The target is a 2Fe-2S iron-sulfur cluster binding domain-containing protein from a Bdellovibrionales bacterium. The site is mostly loop, and the binder facing it is an antibody Fv.

Target sequence: MRDKVWVGEATGEKQDCETLTAVINGEKTSIPYDGKSSVLEAFISKGVDAPYSCQSGSCMACLGKVTQGKVYMDELYILSEDNVKAGECLTCQSFPAAKEVVINYDEV

Starting binder: VH: EVQLVESGGGLVQPGGSLRLSCAASGFTISDDRIHWVRQAPGKGLEWVGAINADEDKTNYADSVKGRFTISADTSKNTAYLQMNSLRAEDTAVYYCARDDADSGYNYLDYWGQGTLVTVSS VL: DIQMTQSPSSLSASVGDRVTITCRASQVIRNFLAWYQQKPGKAPKLLIYAASSLQSGVPSRFSGSGSGTDFTLTISSLQPEDFATYYCQQSLYIRFTFGQGTKVEIK

Predicted starting complex, target first:
Amino acid sequence: MRDKVWVGEATGEKQDCETLTAVINGEKTSIPYDGKSSVLEAFISKGVDAPYSCQSGSCMACLGKVTQGKVYMDELYILSEDNVKAGECLTCQSFPAAKEVVINYDEV
Amino acid sequence: EVQLVESGGGLVQPGGSLRLSCAASGFTISDDRIHWVRQAPGKGLEWVGAINADEDKTNYADSVKGRFTISADTSKNTAYLQMNSLRAEDTAVYYCARDDADSGYNYLDYWGQGTLVTVSS
Amino acid sequence: DIQMTQSPSSLSASVGDRVTITCRASQVIRNFLAWYQQKPGKAPKLLIYAASSLQSGVPSRFSGSGSGTDFTLTISSLQPEDFATYYCQQSLYIRFTFGQGTKVEIK
């Protein structure tokens, strides 16, 4: 049995995500969510220039802070529980689970 | 001891192809990432691309995308750079380098000695 | 792509001098910055990672500082073997970029 790692607002049941928003260098960009991609893959597919490197959970380059909504990861990867408590996730390994999700890459 | 050894460099005409090898020892390439970095004569360092063999993921610089392909053979602990449609501006010493997966910061801690590729008419 | 700008492009200094090299990123890279040393005809050698962490086997006269966009490599007492070109490199975005290099010459 495997528990997910939840990051962000500690409220309610998982919801299908409609909109993802990235904050990078002070600029907000919102995209519609496709229902299946990781947060990072979704941003990349829409031309959002988000930071990343390894895409495997082994580095902190794709780290982002969930400031609205919530996401889940299959495991903690390189993160500590302190990262999760601070609302931080590895966006390459994260899946959105609220109607609207905002990821702030500037607050990490 | 970690070592990387490049081979396969040489003289090639514009439009030609060449395959470079990066033989690794002292670590398993599927556990880490391999990058290719080149340096034109008298110039600085330019990142070419990378492979994460365990995840089967590659990334390329715009200057080589569509012409170069990075691959790995984990049974031989070797990475490859296939260079097609070569141009004069591809003339450089090509290095392979290790990106330690456990570091968290993606720095290149070990480098090979480099292999020279000359693209000339 | 993130542009990395080093200053100065070259310098001359005497053995024993304190040498400072700066590196500026065109956007915030947090502490995802490495410094490399390269001697003529040789491969680059990692000196500093994560902006300020000293790589194993590197002399303690080398140090790095900075975060965000502005970074500094310091050699506290220049030695004859420190004649080399130094490069900074950002590693926050997969399309790694290097500074143009700083050549350090011994007077």

Nothing here has been measured: every structure and every effect on binding is a prediction. Numbering runs sequentially along each chain, without an antibody numbering scheme, and binder residues are labeled heavy or light.

The site centers on the target loop from Asp49 to Cys62. At the start, the light chain covers target Asp49 through Ser53, along with Met60, Ala61 and Val108, while the heavy chain reaches from Ser53 to Met60. Each variant is compared with the parent sequence, meaning the best design up to that point.

## Lysine at light 94

In what direction, if any, would light Ile94Lys move binding? Downward, the prediction says.

Light Ile94, in CDR-L3, makes a backbone hydrogen bond with target Tyr52 and packs against Tyr52 and Ser53. Lysine keeps the backbone bond and adds another bond to Tyr52, but leaves Ser53. Heavy Asn106 also loses its bond to target Ser53. The new polar contact apparently cannot repay the lost fit.

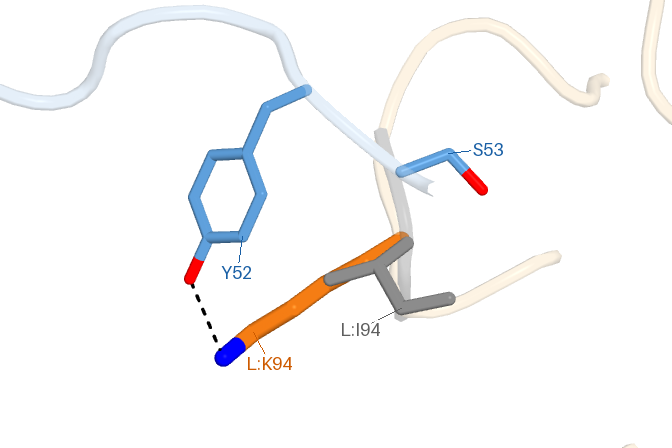
Light Ile94Lys beside target Tyr52 and Ser53, with the old side chain gray, the new one orange and the target blue. Dashes in these pictures mark polar contacts in a single prediction; only those that persist from model to model count as bonds in the text.

## Acids at light 32 and 93

Should we worry about light Phe32Asp/Tyr93Glu? Yes, binding is predicted to worsen sharply.

Light Phe32 rests on target Met60 and Ala61, and light Tyr93 on target Asp49, Ala50 and Pro51. With both rings replaced, no reliable complex emerges. Carboxylates probably suit these largely nonpolar patches poorly, though this variant cannot divide the blame.

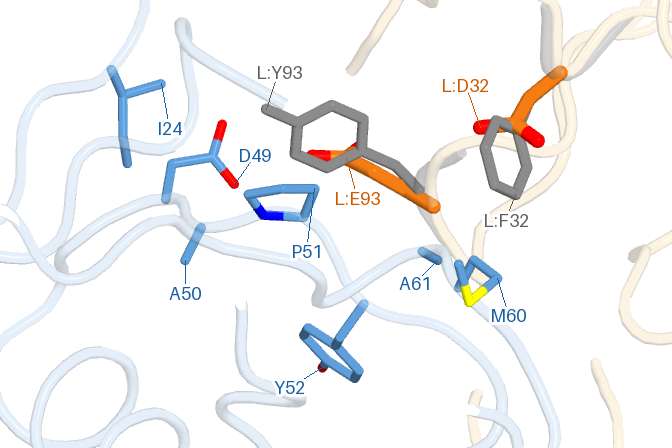
Light Phe32Asp/Tyr93Glu overlaid on the parent's pose, near target Asp49 to Tyr52, Met60 and Ala61.

## Methionines in CDR-L3

Does light Leu92Met/Ile94Met improve affinity? Yes, predicted affinity improves, and this becomes the parent sequence.

Light Met92 keeps leucine's contact with target Pro51, gives up Ala61 and gains a backbone hydrogen bond with Tyr52. Light Met94 preserves isoleucine's contacts. Elsewhere, hydrogen bonds form from heavy Asn59 to target Gln55, light Gln27 to target Asn25, and the light Ser91 backbone to target Ser53. Flexible nonpolar side chains may let the loop settle better, but neither swap can be credited alone.

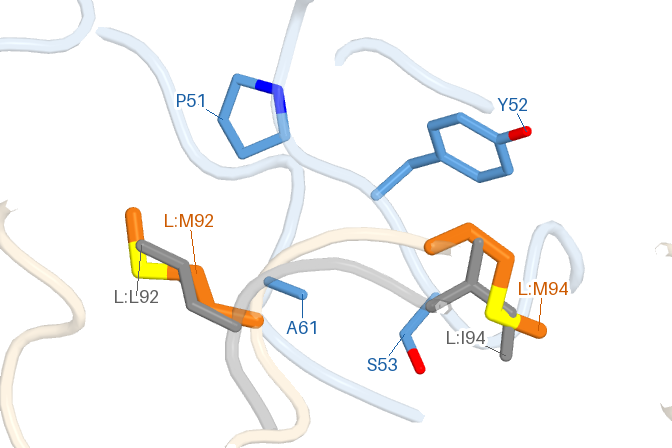
Light Leu92Met/Ile94Met with target Pro51, Tyr52, Ser53 and Ala61.

## Valine at light 32

Is light Phe32Val a good idea or a bad one for binding? A bad one; predicted binding drops steeply.

The CDR-L1 ring lies against target Met60 and Ala61, and with valine the binder has no convincing placement. Valine is also hydrophobic, so the patch seems to need phenylalanine's reach or flat face as well.

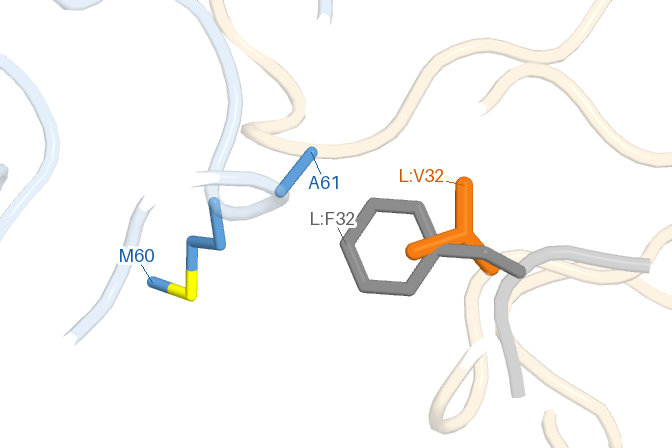
Light Phe32Val next to target Met60 and Ala61.

## Aspartate at light 94

Would light Met94Asp bind any differently from the parent sequence? Yes, much more weakly in the model.

Methionine packs against target Tyr52 and Ser53, while the aspartate variant yields no trustworthy arrangement. A short, charged side chain probably pays to shed its water without replacing that packing. Both charges have now fared poorly here.

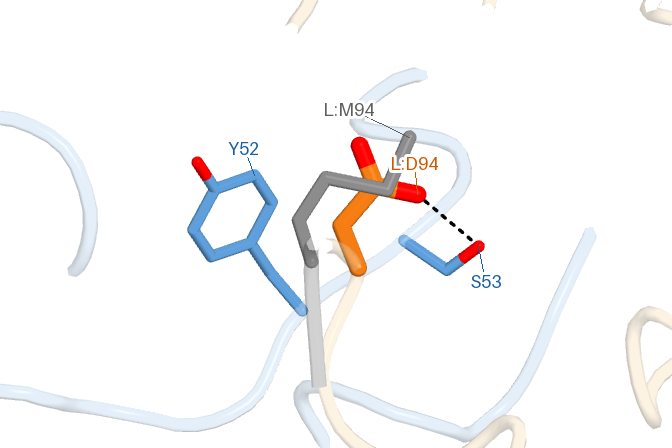
Light Met94Asp alongside target Tyr52 and Ser53.

## Light 30 and 96 together

Which way, if at all, would light Arg30Trp/Phe96Ile shift binding? Far downward, by prediction.

Light Arg30 hydrogen-bonds to the backbone of target Met60 and Ala61 and leans on Val108, while light Phe96 touches target Ser53. The variant cannot be placed with confidence. Tryptophan is unlikely to reproduce arginine's bonding, and isoleucine removes a ring, so either could be responsible.

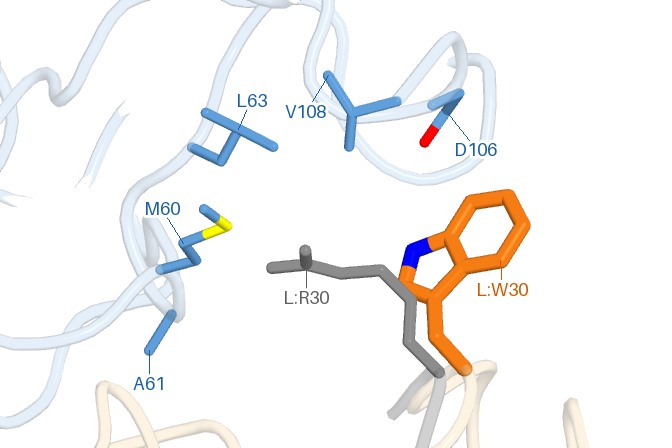
Light Arg30Trp overlaid on the parent's pose, with target Met60, Ala61, Leu63, Asp106 and Val108.

## Arginine at heavy 59

Is there reason to fear heavy Asn59Arg? Yes, binding is expected to suffer badly.

This CDR-H2 asparagine hydrogen-bonds to target Tyr52 and Gln55. Arginine only grazes Tyr52, and the bonds from light Gln27 and Ser91 disappear too. The compact amide seems to fit a spacing that the long, charged side chain cannot match.

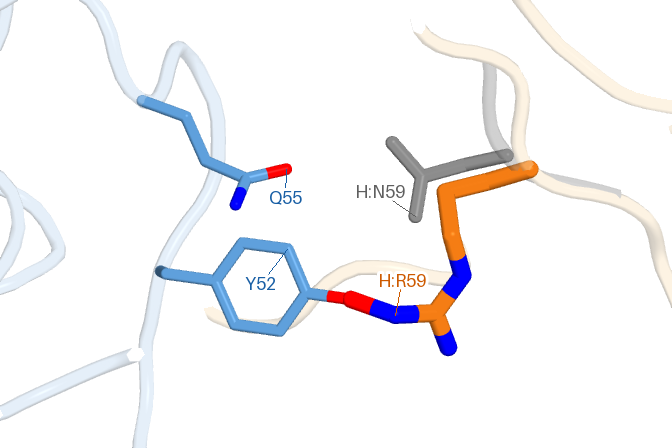
Heavy Asn59Arg with target Tyr52 and Gln55.

## Phenylalanine at heavy 57

Does heavy Lys57Phe raise affinity? No, computed affinity is about steady, and lysine stays.

Both side chains pack against target Gln55, although heavy Glu55 loses touch with target Ser56 in the variant. A ring can apparently stand in for lysine's hydrocarbon stem without adding much.

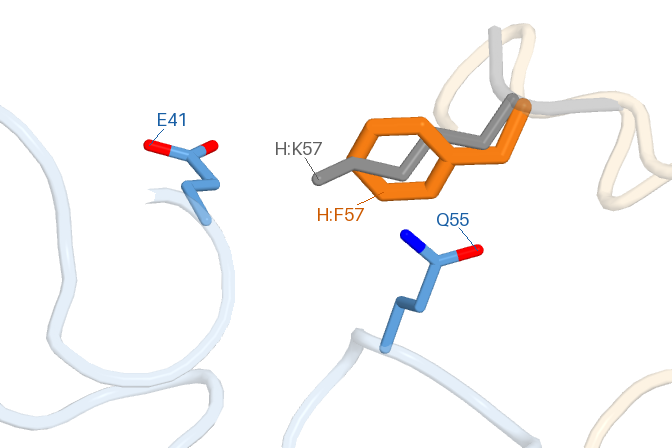
Heavy Lys57Phe near target Glu41 and Gln55.

## Proline at heavy 106

Heavy Asn106Pro: good idea or bad? Good; predicted affinity rises, and the swap joins the parent sequence.

The CDR-H3 asparagine hydrogen-bonds to target Ser53 and packs against Ser53 and Cys59. Proline keeps the packing and loses the bond, so the contacts alone do not explain the gain. Its ring may steady the loop in a useful shape.

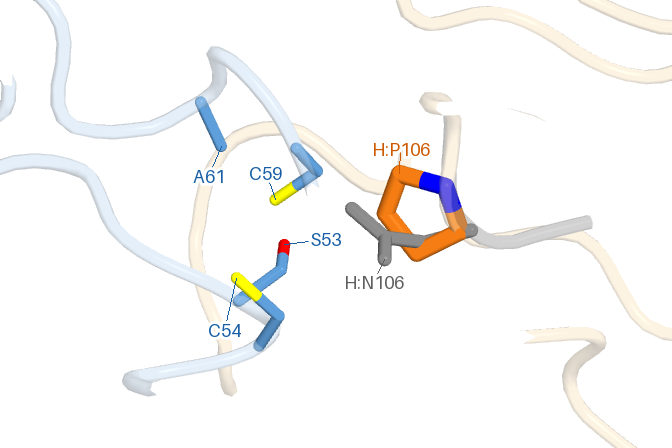
Heavy Asn106Pro among target Ser53, Cys54, Cys59 and Ala61.

## Tyrosine at light 28

Would light Val28Tyr change how the binder holds the target? Yes, it is predicted to bind more weakly.

Valine sits at the rim, just brushing target Asn25, and tyrosine adds only a faint touch on Val108. Heavy Gly104 regains a backbone bond with target Met60 that the starting design had. However, light Gln27 and Ser91 lose their bonds and light Met94 leaves target Ser53. The extra bulk may nudge the light chain out of position.

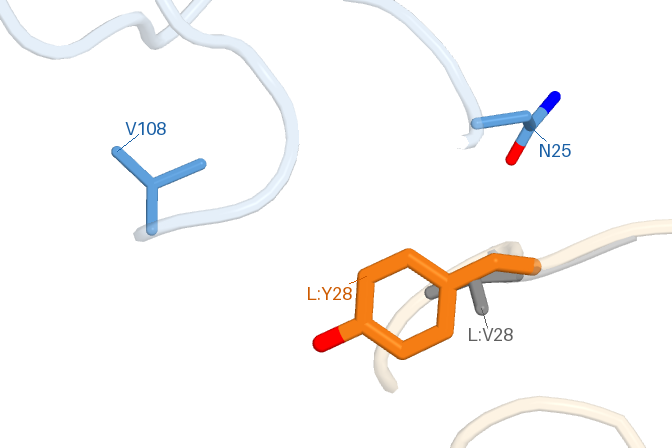
Light Val28Tyr with target Asn25 and Val108.

## Polar residues at light 93 and 94

In what direction, if any, does light Tyr93Asn/Met94Ser take binding? Steeply downward in the prediction.

In the parent sequence, these neighbors cover target Ala50 through Ser53. With smaller, polar replacements, no dependable complex is found. Lost packing is a likely cause, though this pair does not show which loss matters more.

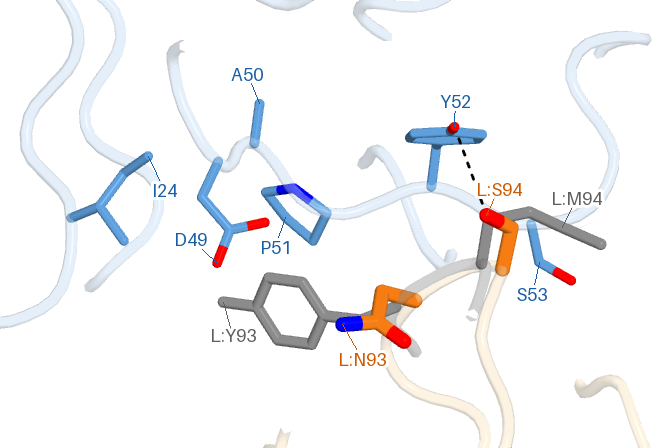
Light Tyr93Asn/Met94Ser near target Ile24 and Asp49 to Ser53.

## Heavy 57 with light 94

Should heavy Lys57Tyr/light Met94Thr concern us? Yes, modelled binding worsens.

In the current parent sequence, heavy Lys57 also forms a salt bridge with target Glu41. Tyrosine loses that while staying on Gln55. Light Thr94 holds target Tyr52 but not Ser53, and the bond from heavy Asn59 to target Gln55 goes as well. The earlier tolerance of a ring at heavy 57 casts suspicion on threonine, but that parent lacked the salt bridge, so the cause remains open.

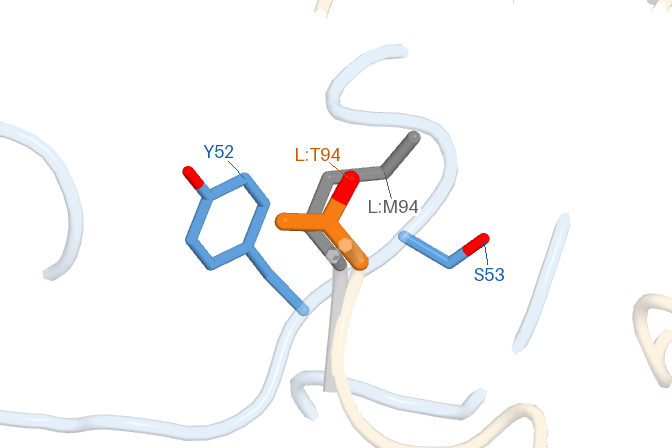
Light Met94Thr beside target Tyr52 and Ser53.

## Asparagine at light 93

Does light Tyr93Asn improve affinity by itself? No, predicted affinity falls a long way.

Tyrosine lies against target Ala50 and Pro51, and replacing it is enough to leave the binding geometry unresolved. Aromatic rings often pack well on proline, which a small amide cannot imitate. This swap could account for the earlier result with light Met94Ser, so serine's own effect is unknown.

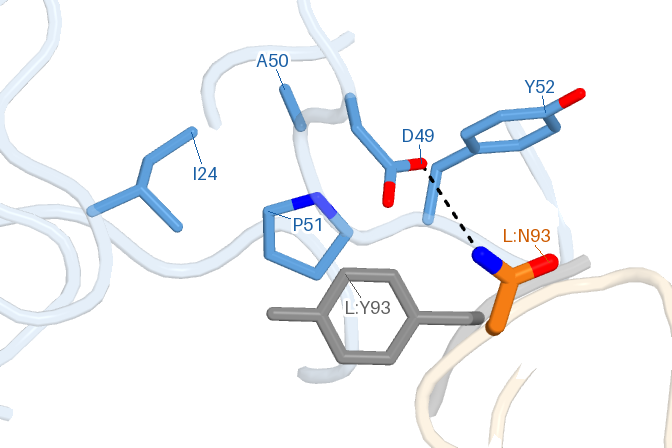
Light Tyr93Asn with target Ile24 and Asp49 to Tyr52.

## Heavy 59 and 104 together

Is heavy Asn59Leu/Gly104Ser a good or bad move? Bad; computed binding drops sharply.

Leucine is close to asparagine in size but cannot make its hydrogen bonds to target Tyr52 and Gln55. Heavy Asn52 also loses a bond to the target Cys54 backbone, and the heavy Lys57 salt bridge breaks. Heavy Ser104 gains a backbone bond with target Met60, where glycine only skimmed the surface. Given the arginine result, losing heavy Asn59 is the likelier cause, though it is not isolated here.

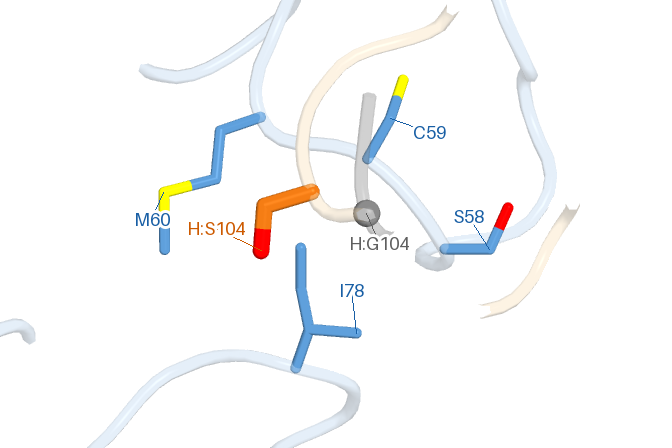
Heavy Gly104Ser near target Ser58, Cys59, Met60 and Ile78.

## Valine at heavy 104

Would heavy Gly104Val bind any differently from the parent sequence? No, the prediction is essentially unchanged, and glycine stays.

Valine turns a glancing contact into a backbone bond with target Met60 and packing against Met60 and Ile78. Meanwhile, heavy Pro106 and light Ser91 lose their hold on target Ser53. The gains and losses appear to cancel.

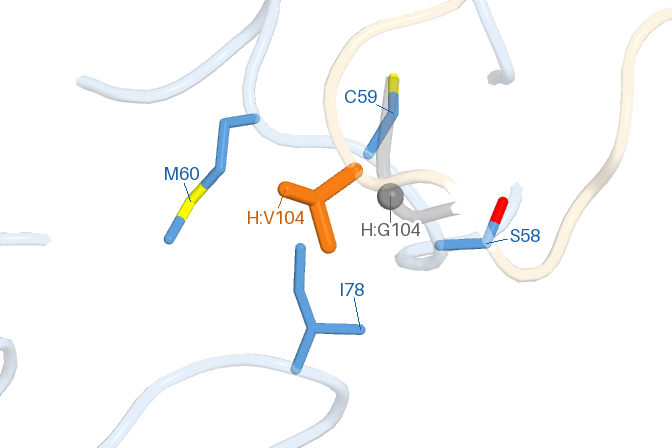
Heavy Gly104Val with target Ser58, Cys59, Met60 and Ile78.

## Heavy 33 with light 92

Where would heavy Arg33Gln/light Met92Leu move binding, if anywhere? Downward, according to the model.

Heavy Arg33, in CDR-H1, packs against target Cys54 and hydrogen-bonds to Ser58. Glutamine trades both for a bond to Ser53. Light Leu92 regains target Ala61 and keeps the Tyr52 backbone bond, so that bond does not require methionine. Heavy Pro106 leaves target Cys59, and light Gln27 and Ser91 lose their bonds. Arginine's reach may matter, but the return to leucine could also contribute.

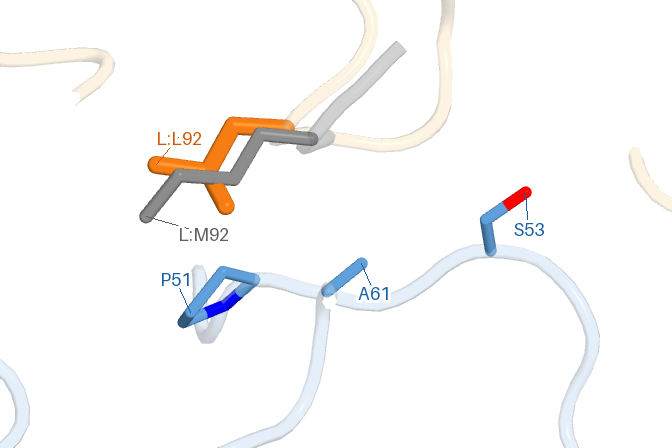
Light Met92Leu with target Pro51, Ser53 and Ala61.

## Tryptophan at light 96

Should we worry about light Phe96Trp? No, it is predicted to enhance binding, and it is kept.

In this parent sequence, phenylalanine scarcely reaches target Ser53. Tryptophan both packs against it and hydrogen-bonds to it. The larger ring probably fills spare room, while its NH offers a donor that phenylalanine lacks.

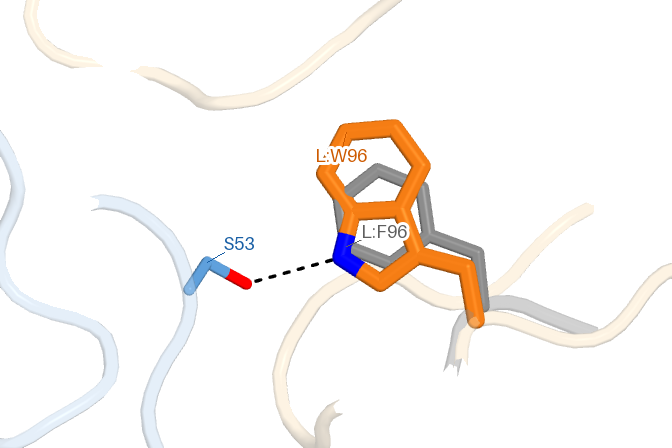
Light Phe96Trp beside target Ser53.

## The resulting design

The best design carries heavy Asn106Pro and light Leu92Met/Ile94Met/Phe96Trp. It is predicted to bind far better than the start, with a confidently modelled interface.

Final binder: VH: EVQLVESGGGLVQPGGSLRLSCAASGFTISDDRIHWVRQAPGKGLEWVGAINADEDKTNYADSVKGRFTISADTSKNTAYLQMNSLRAEDTAVYYCARDDADSGYPYLDYWGQGTLVTVSS VL: DIQMTQSPSSLSASVGDRVTITCRASQVIRNFLAWYQQKPGKAPKLLIYAASSLQSGVPSRFSGSGSGTDFTLTISSLQPEDFATYYCQQSMYMRWTFGQGTKVEIK

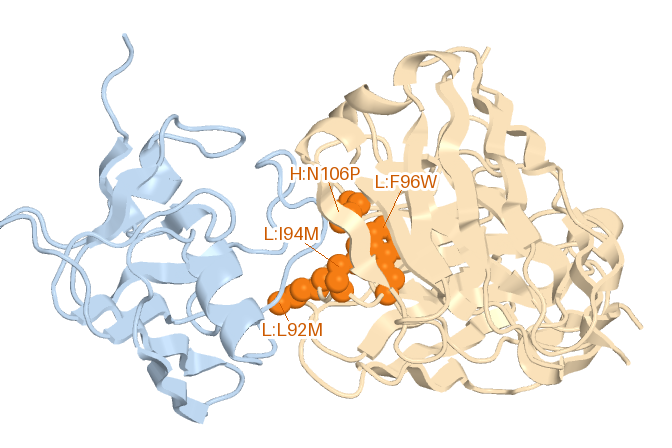
The whole final complex, with the target pale blue, the binder pale orange and the changed side chains as orange spheres.

## What this target wants

The predictions favor aromatic rings on two nonpolar patches: light Phe32 on target Met60 and Ala61, and light Tyr93 on target Ala50 and Pro51. Between them, target Tyr52 takes backbone hydrogen bonds from light 92 and 94, where a pair of methionines does best. Target Ser53 suits close packing from light Met94, heavy Pro106 and light Trp96, with the tryptophan also supplying a hydrogen bond.

Among polar contacts, the models favor the short amide of heavy Asn59 at target Tyr52 and Gln55. Heavy Arg33 and light Arg30 look worth keeping, although each was changed only in a pair. Heavy 57 and 104 each tolerate a nonpolar replacement, without predicted gain.

The predictions argue against small or acidic replacements for the light 32 and 93 rings, charge at light 94, bulk at light 28 and loss of the heavy 59 amide. A new contact is less promising when it loosens the binder's hold around target Tyr52 and Ser53.